Substitutions in a minibinder against a Bacteroidota/Chlorobiota group endonuclease

Target endonuclease: MAEKHYVYVLKSEVDGRLYKGMTQNLELRLSQHNGGKVKSTKGYMPWVLVYHEIFETRQEARLREKYLKSGAGREFLKDILAA

Starting binder: GSEEERREYLRRLFNASFPNPENVKRLLDKLKAEMARARAAGDEAAYERYKRKYELALELYNAKDEEAKLEALLRLRKELGFPPGGEGVFIPQQ

This is the structural model for those sequences.
């Protein structure tokens, strides 16, 4: 059974800040964020999913998540999210 | 692959990169502003980085046929930092 590994980016509707994470179940994870179940994002609800990437392996997803949290990744997101 | 397969790949890849057609124009405007900012700060490395992105985005914006568009898109995706292939997906904002 092929597993999908998501790396995702949320934008707060409160102040526009971005949150980057990794999950195997994107719908469930977004629901957890917007249900107040995640301490680090609870204070800036609601969140909108603005971007995600899909990987075949956990290792690829973890490396990409680390990249998106880096300075280079912030520049990437700033460029592609343009708004 | 066939020409049909390449057209479908281009369509899927473009939509995964720029779901709103206006996003390429907005990217061009933003890159121009970033180049100006880097120049004013004396940051040559940043200036050259943004200039390369700007030139590739302009090639995509001005592409006149599907093959030119695909080539420009692939180069731009690499320069911006997208993963290989079409794994990125934007979710349009309301």

All structures and changes in binding described here come from computation, not from experiment.

What does D29A + F82Q + E87F do to the starting binder?

Prediction: Computed binding goes down sharply, and the binder has no reliable placement. Its original F82 rests against target Y51, F76 and I80, a hydrophobic patch that probably suits polar glutamine poorly. E87, also in the binder's terminal loop, pairs backbone to backbone with target I54, while D29 has no lasting contact. The starting design remains the current lead.

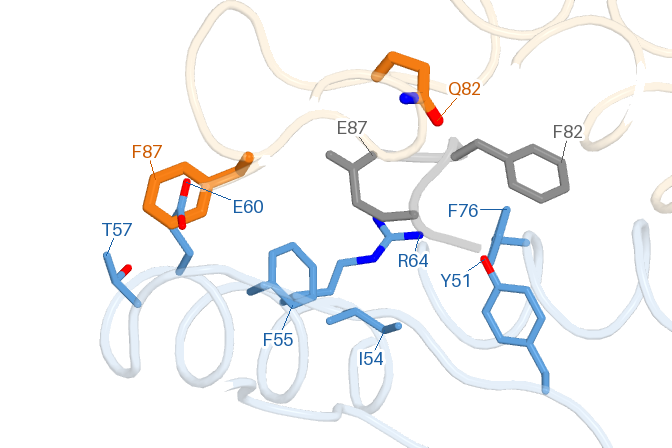
E87F and F82Q on the starting pose near target Y51, I54 and F76, with old side chains gray, new ones orange and target residues blue. Only one of the repeated predictions is pictured each time, with dashes for its possible hydrogen bonds; the text counts only contacts that most of the models share.

How does P83R + E87I compare with the current lead?

Prediction: It is a far poorer predicted binder, with no dependable pose. Binder P83 lies against target E53, F55 and R64. Arginine removes the proline's rigidity and may repel R64, while isoleucine could disturb the pairing of position 87 with target I54.

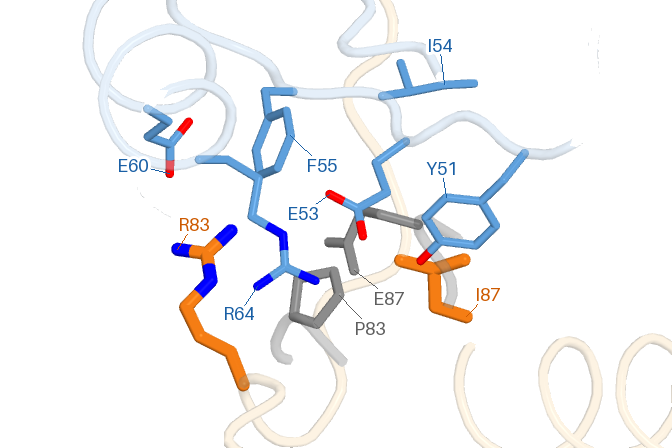
E87I and P83R on the starting pose, beside target E53, I54, F55 and R64.

What follows from P83D + V89Y + F90M?

Prediction: A large predicted loss, with the binding position unresolved. In the current lead, V89 forms backbone hydrogen bonds with target H52, and F90 nestles against target Y51, I80 and L81. Changing both side chains along with the proline may spoil the loop's fit along the target's strand.

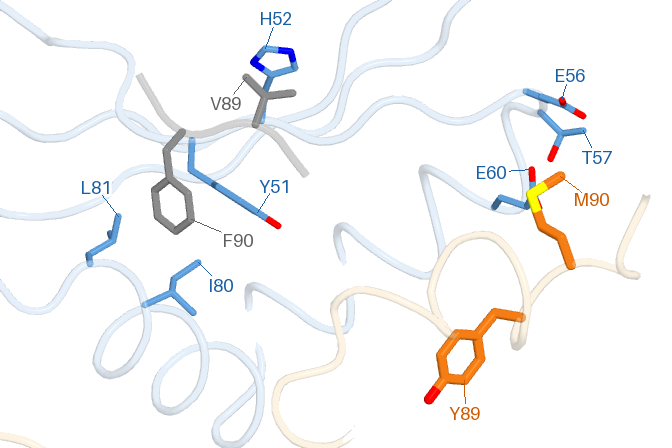
F90M and V89Y on the starting pose, near target Y51, H52, I80 and L81.

Where does F82V + Q93T land?

Prediction: It comes out far behind in the prediction and finds no convincing pose. Binder Q93 only grazes target V50, so F82V is the likelier cause. Valine is hydrophobic, but may be too short to cover target Y51, F76 and I80.

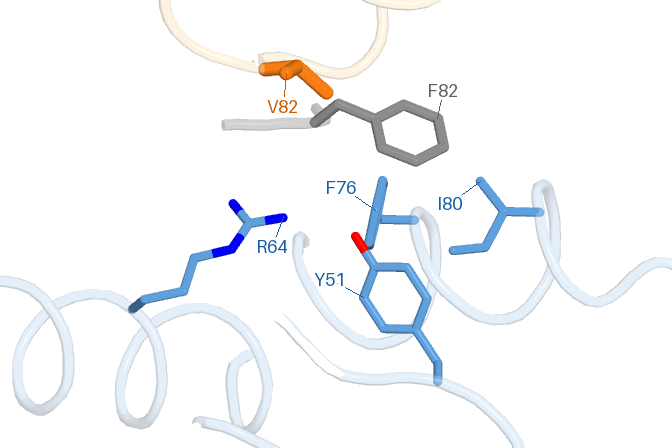
F82V on the starting pose, facing target Y51, F76 and I80.

What is the effect of K30Y + G88L + I91F?

Prediction: Computed binding goes up greatly. In the binder's second helix, K30 merely leans on target K78, whereas Y30 hydrogen-bonds to K78 and D79 and lies against D79 and A82. Removing a positive charge beside K78 may also help. Binder Y50 gains hydrogen bonds to K78 and D79 too.

In the loop, F91 reaches target I80, giving up I91's contacts with L49 and V50. G88 skims the target's strand, L88 makes no stable contact, and binder E87 loses its backbone pairing with target I54. No single substitution can be credited, and all three carry forward as the current lead.

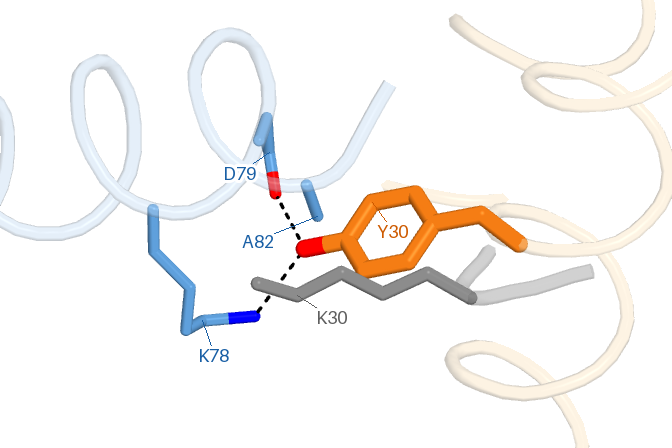
K30Y beside target K78, D79 and A82.

How does the current lead respond to N15R + F18E + E34R?

Prediction: The variant is predicted to weaken binding severely, leaving no trustworthy pose. Binder E34 forms a salt bridge with target K78, and arginine would turn that attraction into repulsion. N15 and F18 have no persistent target contact here, though replacing them could affect the binder's fold.

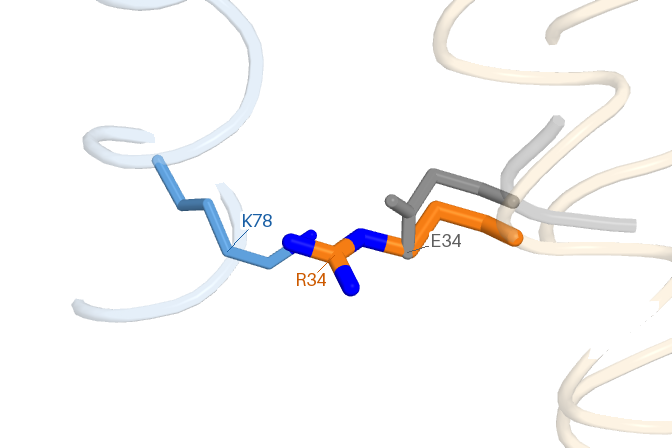
E34R on the earlier design's pose, next to target K78.

What happens with L27G + Y50D + F82Q?

Prediction: Computed binding drops steeply, and the placement is uncertain. Binder Y50, in the third helix, lies against target E75 and D79 and hydrogen-bonds to K78 and D79. Aspartate would bring negative charge close to those acidic residues. Glycine removes the side chain touching target A83 and may loosen the second helix, while the F82 ring is lost again.

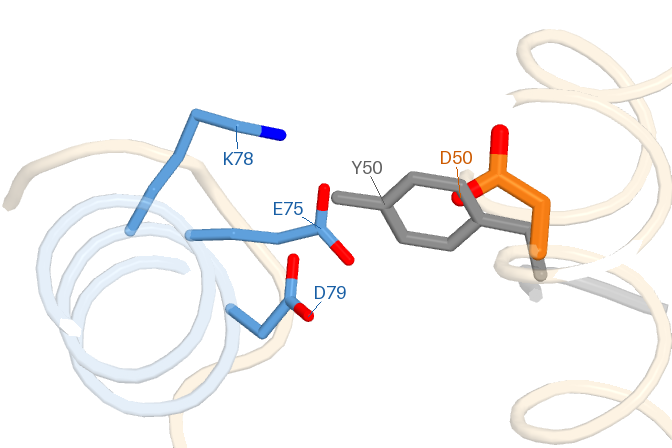
Y50D on the earlier design's pose, near target E75, K78 and D79.

How does K53R + L80M + V89A fare?

Prediction: It is a much poorer predicted binder. Yet R53, in the binder's third helix, keeps the lysine's salt bridges to target E75 and D79. M80, like L80, only brushes the target around F76 and D79, and A89 meets target Y51 where V89 has no regular contact. These contacts do not explain the loss.

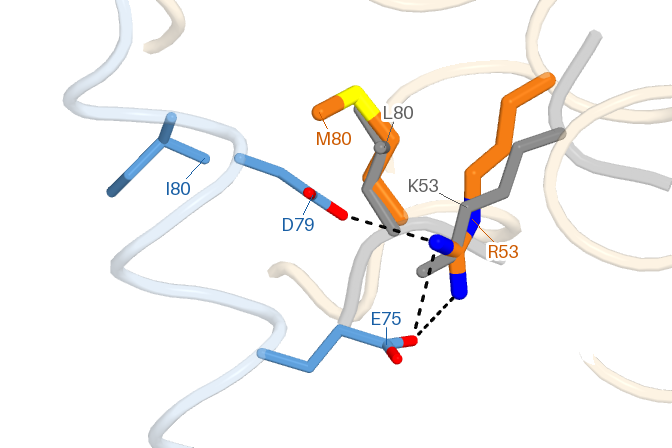
K53R and L80M with target E75, D79 and I80.

What does L80A + P83K do?

Prediction: It falls well behind in the prediction, without a settled pose. Binder L80 has only glancing contact with the target, although alanine could weaken packing around the binder's fourth helix. Lysine replaces the compact proline against target E53, F55 and R64 with a flexible, charged chain that may fit badly.

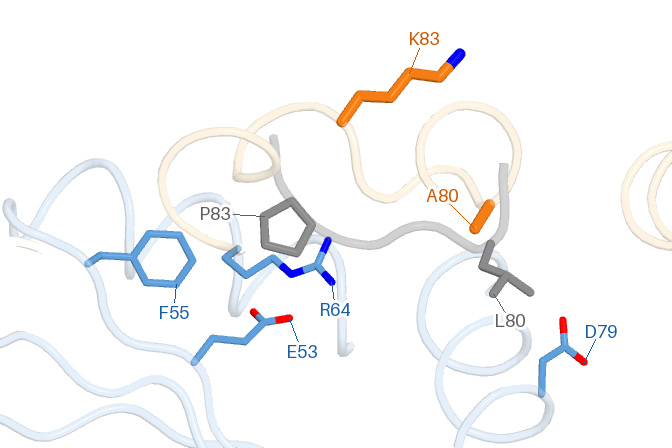
P83K and L80A on the earlier design's pose, near target E53, F55, R64 and D79.

What is expected of S2P + F14D + P83L?

Prediction: A heavy predicted loss, and no clear docking position. Leucine keeps position 83 nonpolar beside target F55, but lacks proline's backbone constraint. S2 and F14, in the binder's first helix, make no sustained target contact, so damage to the fold from aspartate at 14 is another possibility.

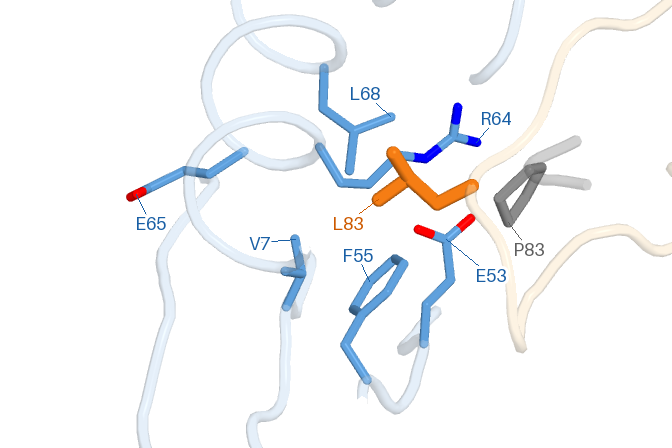
P83L on the earlier design's pose, beside target E53, F55 and R64.

How does N23S + Y50H compare?

Prediction: It comes out ahead in the prediction. Binder S23 touches target A83, where N23 has no lasting contact, and binder F18 and R26 now meet A83 too, while L27 shifts from A83 to D79. H50 stays against target E75, but both it and Y30 go without the earlier hydrogen bonds to K78 and D79. A snugger fit around the end of the target's helix may outweigh those bonds. Both substitutions join the current lead, their separate effects unknown.

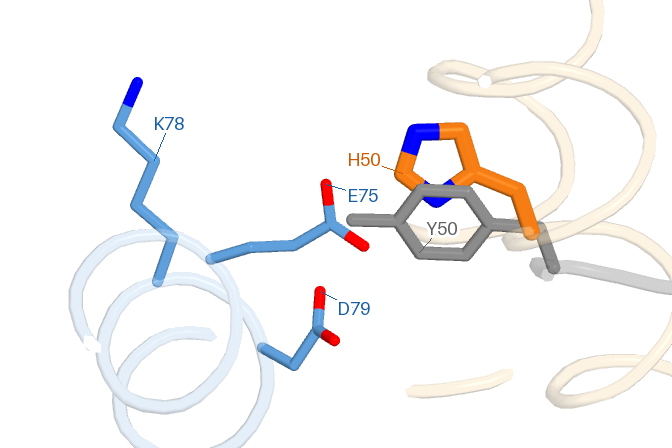
Y50H near target E75, K78 and D79.

What comes of R49K + F82W + F90L?

Prediction: Computed binding goes far down, with no credible pose. Binder R49 forms a salt bridge with target E75, which the shorter lysine might hold less well. Tryptophan may be too bulky where F82 meets target F76 and I80. F90 now pairs its backbone with target H52 and lies against H52 and I54, where leucine would offer no flat ring.

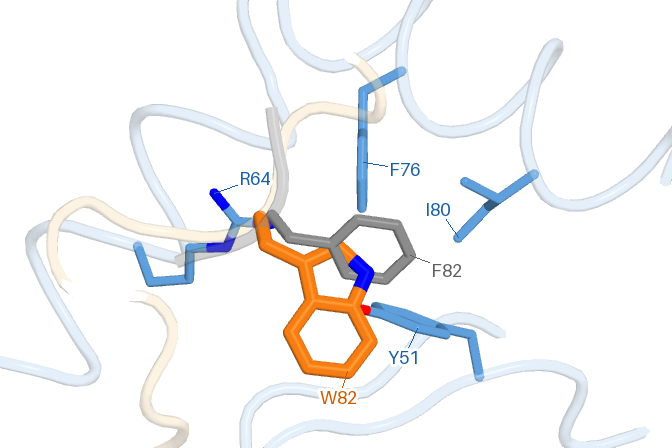
F82W on the earlier design's pose, facing target Y51, F76 and I80.

Which way does F18Y + K53Q + P92Y move binding?

Prediction: It is predicted to weaken binding greatly, and the pose is unresolved. Neutral glutamine cannot keep binder K53's salt bridges with target E75 and D79. Tyrosines may also crowd the places where binder P92 meets target L49 and V50 and where F18 meets A83.

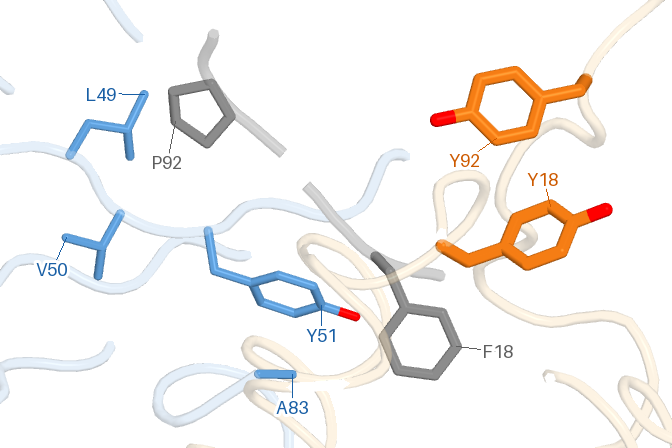
P92Y and F18Y on the earlier design's pose, near target L49, V50 and A83.

What about P19H + R26E + F91A?

Prediction: This is a far poorer predicted binder, lacking a reliable placement. Alanine removes the ring that binder F91 sets against target Y51 and I80, plausibly leaving a hydrophobic gap. Binder R26 rests on target A83 and P19 just brushes it, so those substitutions may also disturb that edge.

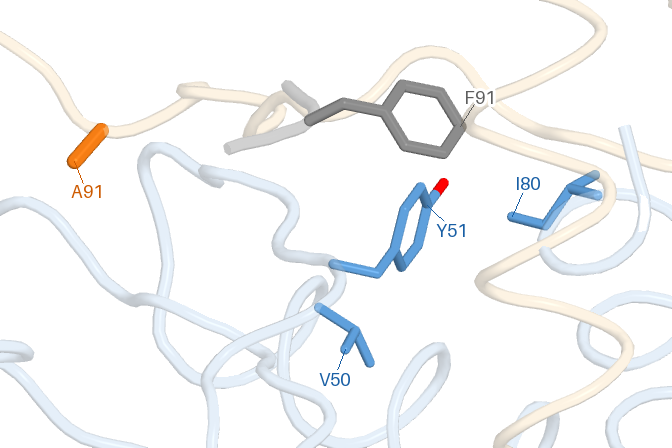
F91A on the earlier design's pose, with target V50, Y51 and I80.

How does Y30E + R37K turn out?

Prediction: The predicted loss is large, and no firm pose emerges. Binder Y30 spreads across target K78, D79 and A82. Glutamate could attract K78, but gives up the ring's broad surface and may repel D79. R37K is a mild change at a position without consistent target contact, so Y30E is the stronger suspect.

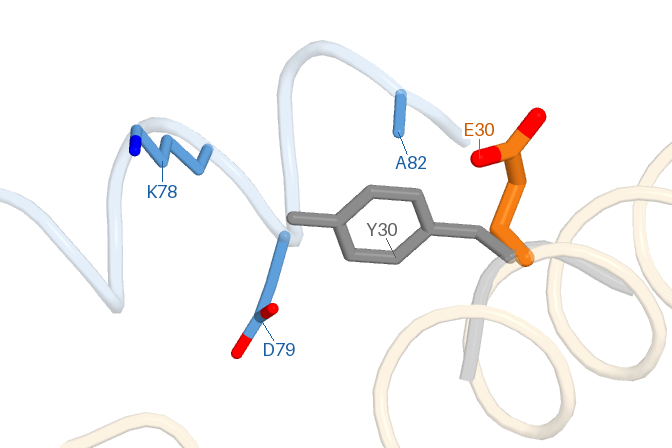
Y30E on the earlier design's pose, beside target K78, D79 and A82.

What does F82Q + P83S + L88I do?

Prediction: Computed binding falls a long way, with the placement in doubt. The variant removes both the ring against target F76 and I80 and the proline against target E53 and R64. Binder L88 now rests on target I54 and pairs with its backbone, an arrangement that isoleucine's different branching might alter.

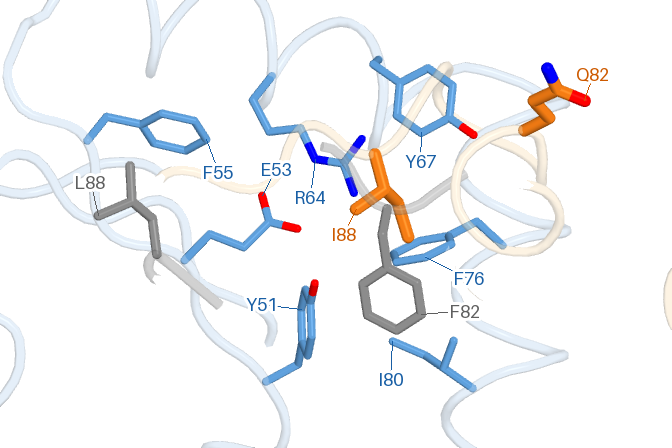
L88I and F82Q on the earlier design's pose, near target E53, F55, F76 and I80.

The best design overall carries N23S + K30Y + Y50H + G88L + I91F. It is a far better predicted binder than the start, and its interface is modelled with confidence.

Final binder: GSEEERREYLRRLFNASFPNPESVKRLLDYLKAEMARARAAGDEAAYERHKRKYELALELYNAKDEEAKLEALLRLRKELGFPPGGELVFFPQQ

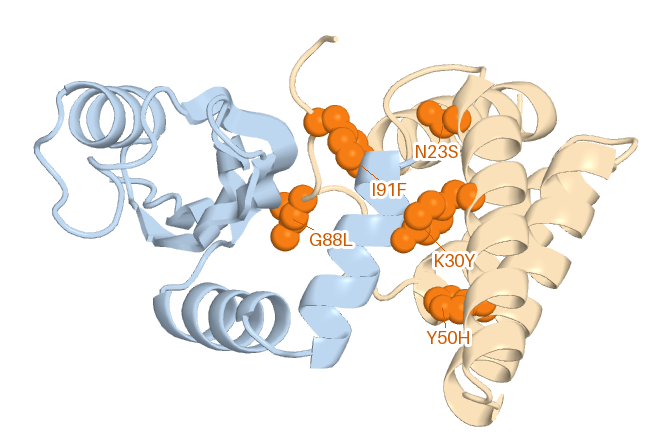
The whole final complex, with the target pale blue, the binder pale orange and side chains that differ from the start as orange spheres.

What does this target want from a binder? Along its helix, the predictions favor positive side chains at binder 49 and 53, with R49 facing target E75 and K53 facing E75 and D79. They also favor tyrosine at 30 across target K78, D79 and A82, histidine at 50 against E75, and a small serine at 23 joining F18 and R26 around target A83.

Along the target's strand, they favor an extended, largely hydrophobic binder loop. L88 and F90 pair their backbones with target I54 and H52, P92 covers target L49 and V50, and F82 and F91 set aromatic rings around target Y51, F76 and I80. Binder G81 and P83 sit against target R64.

The predictions argue against replacing F82 or P83, shrinking F91, placing acidic residues at 30 or 50, neutralizing K53 or making position 34 positive. Because every variant combines substitutions, these preferences are inferences about individual positions.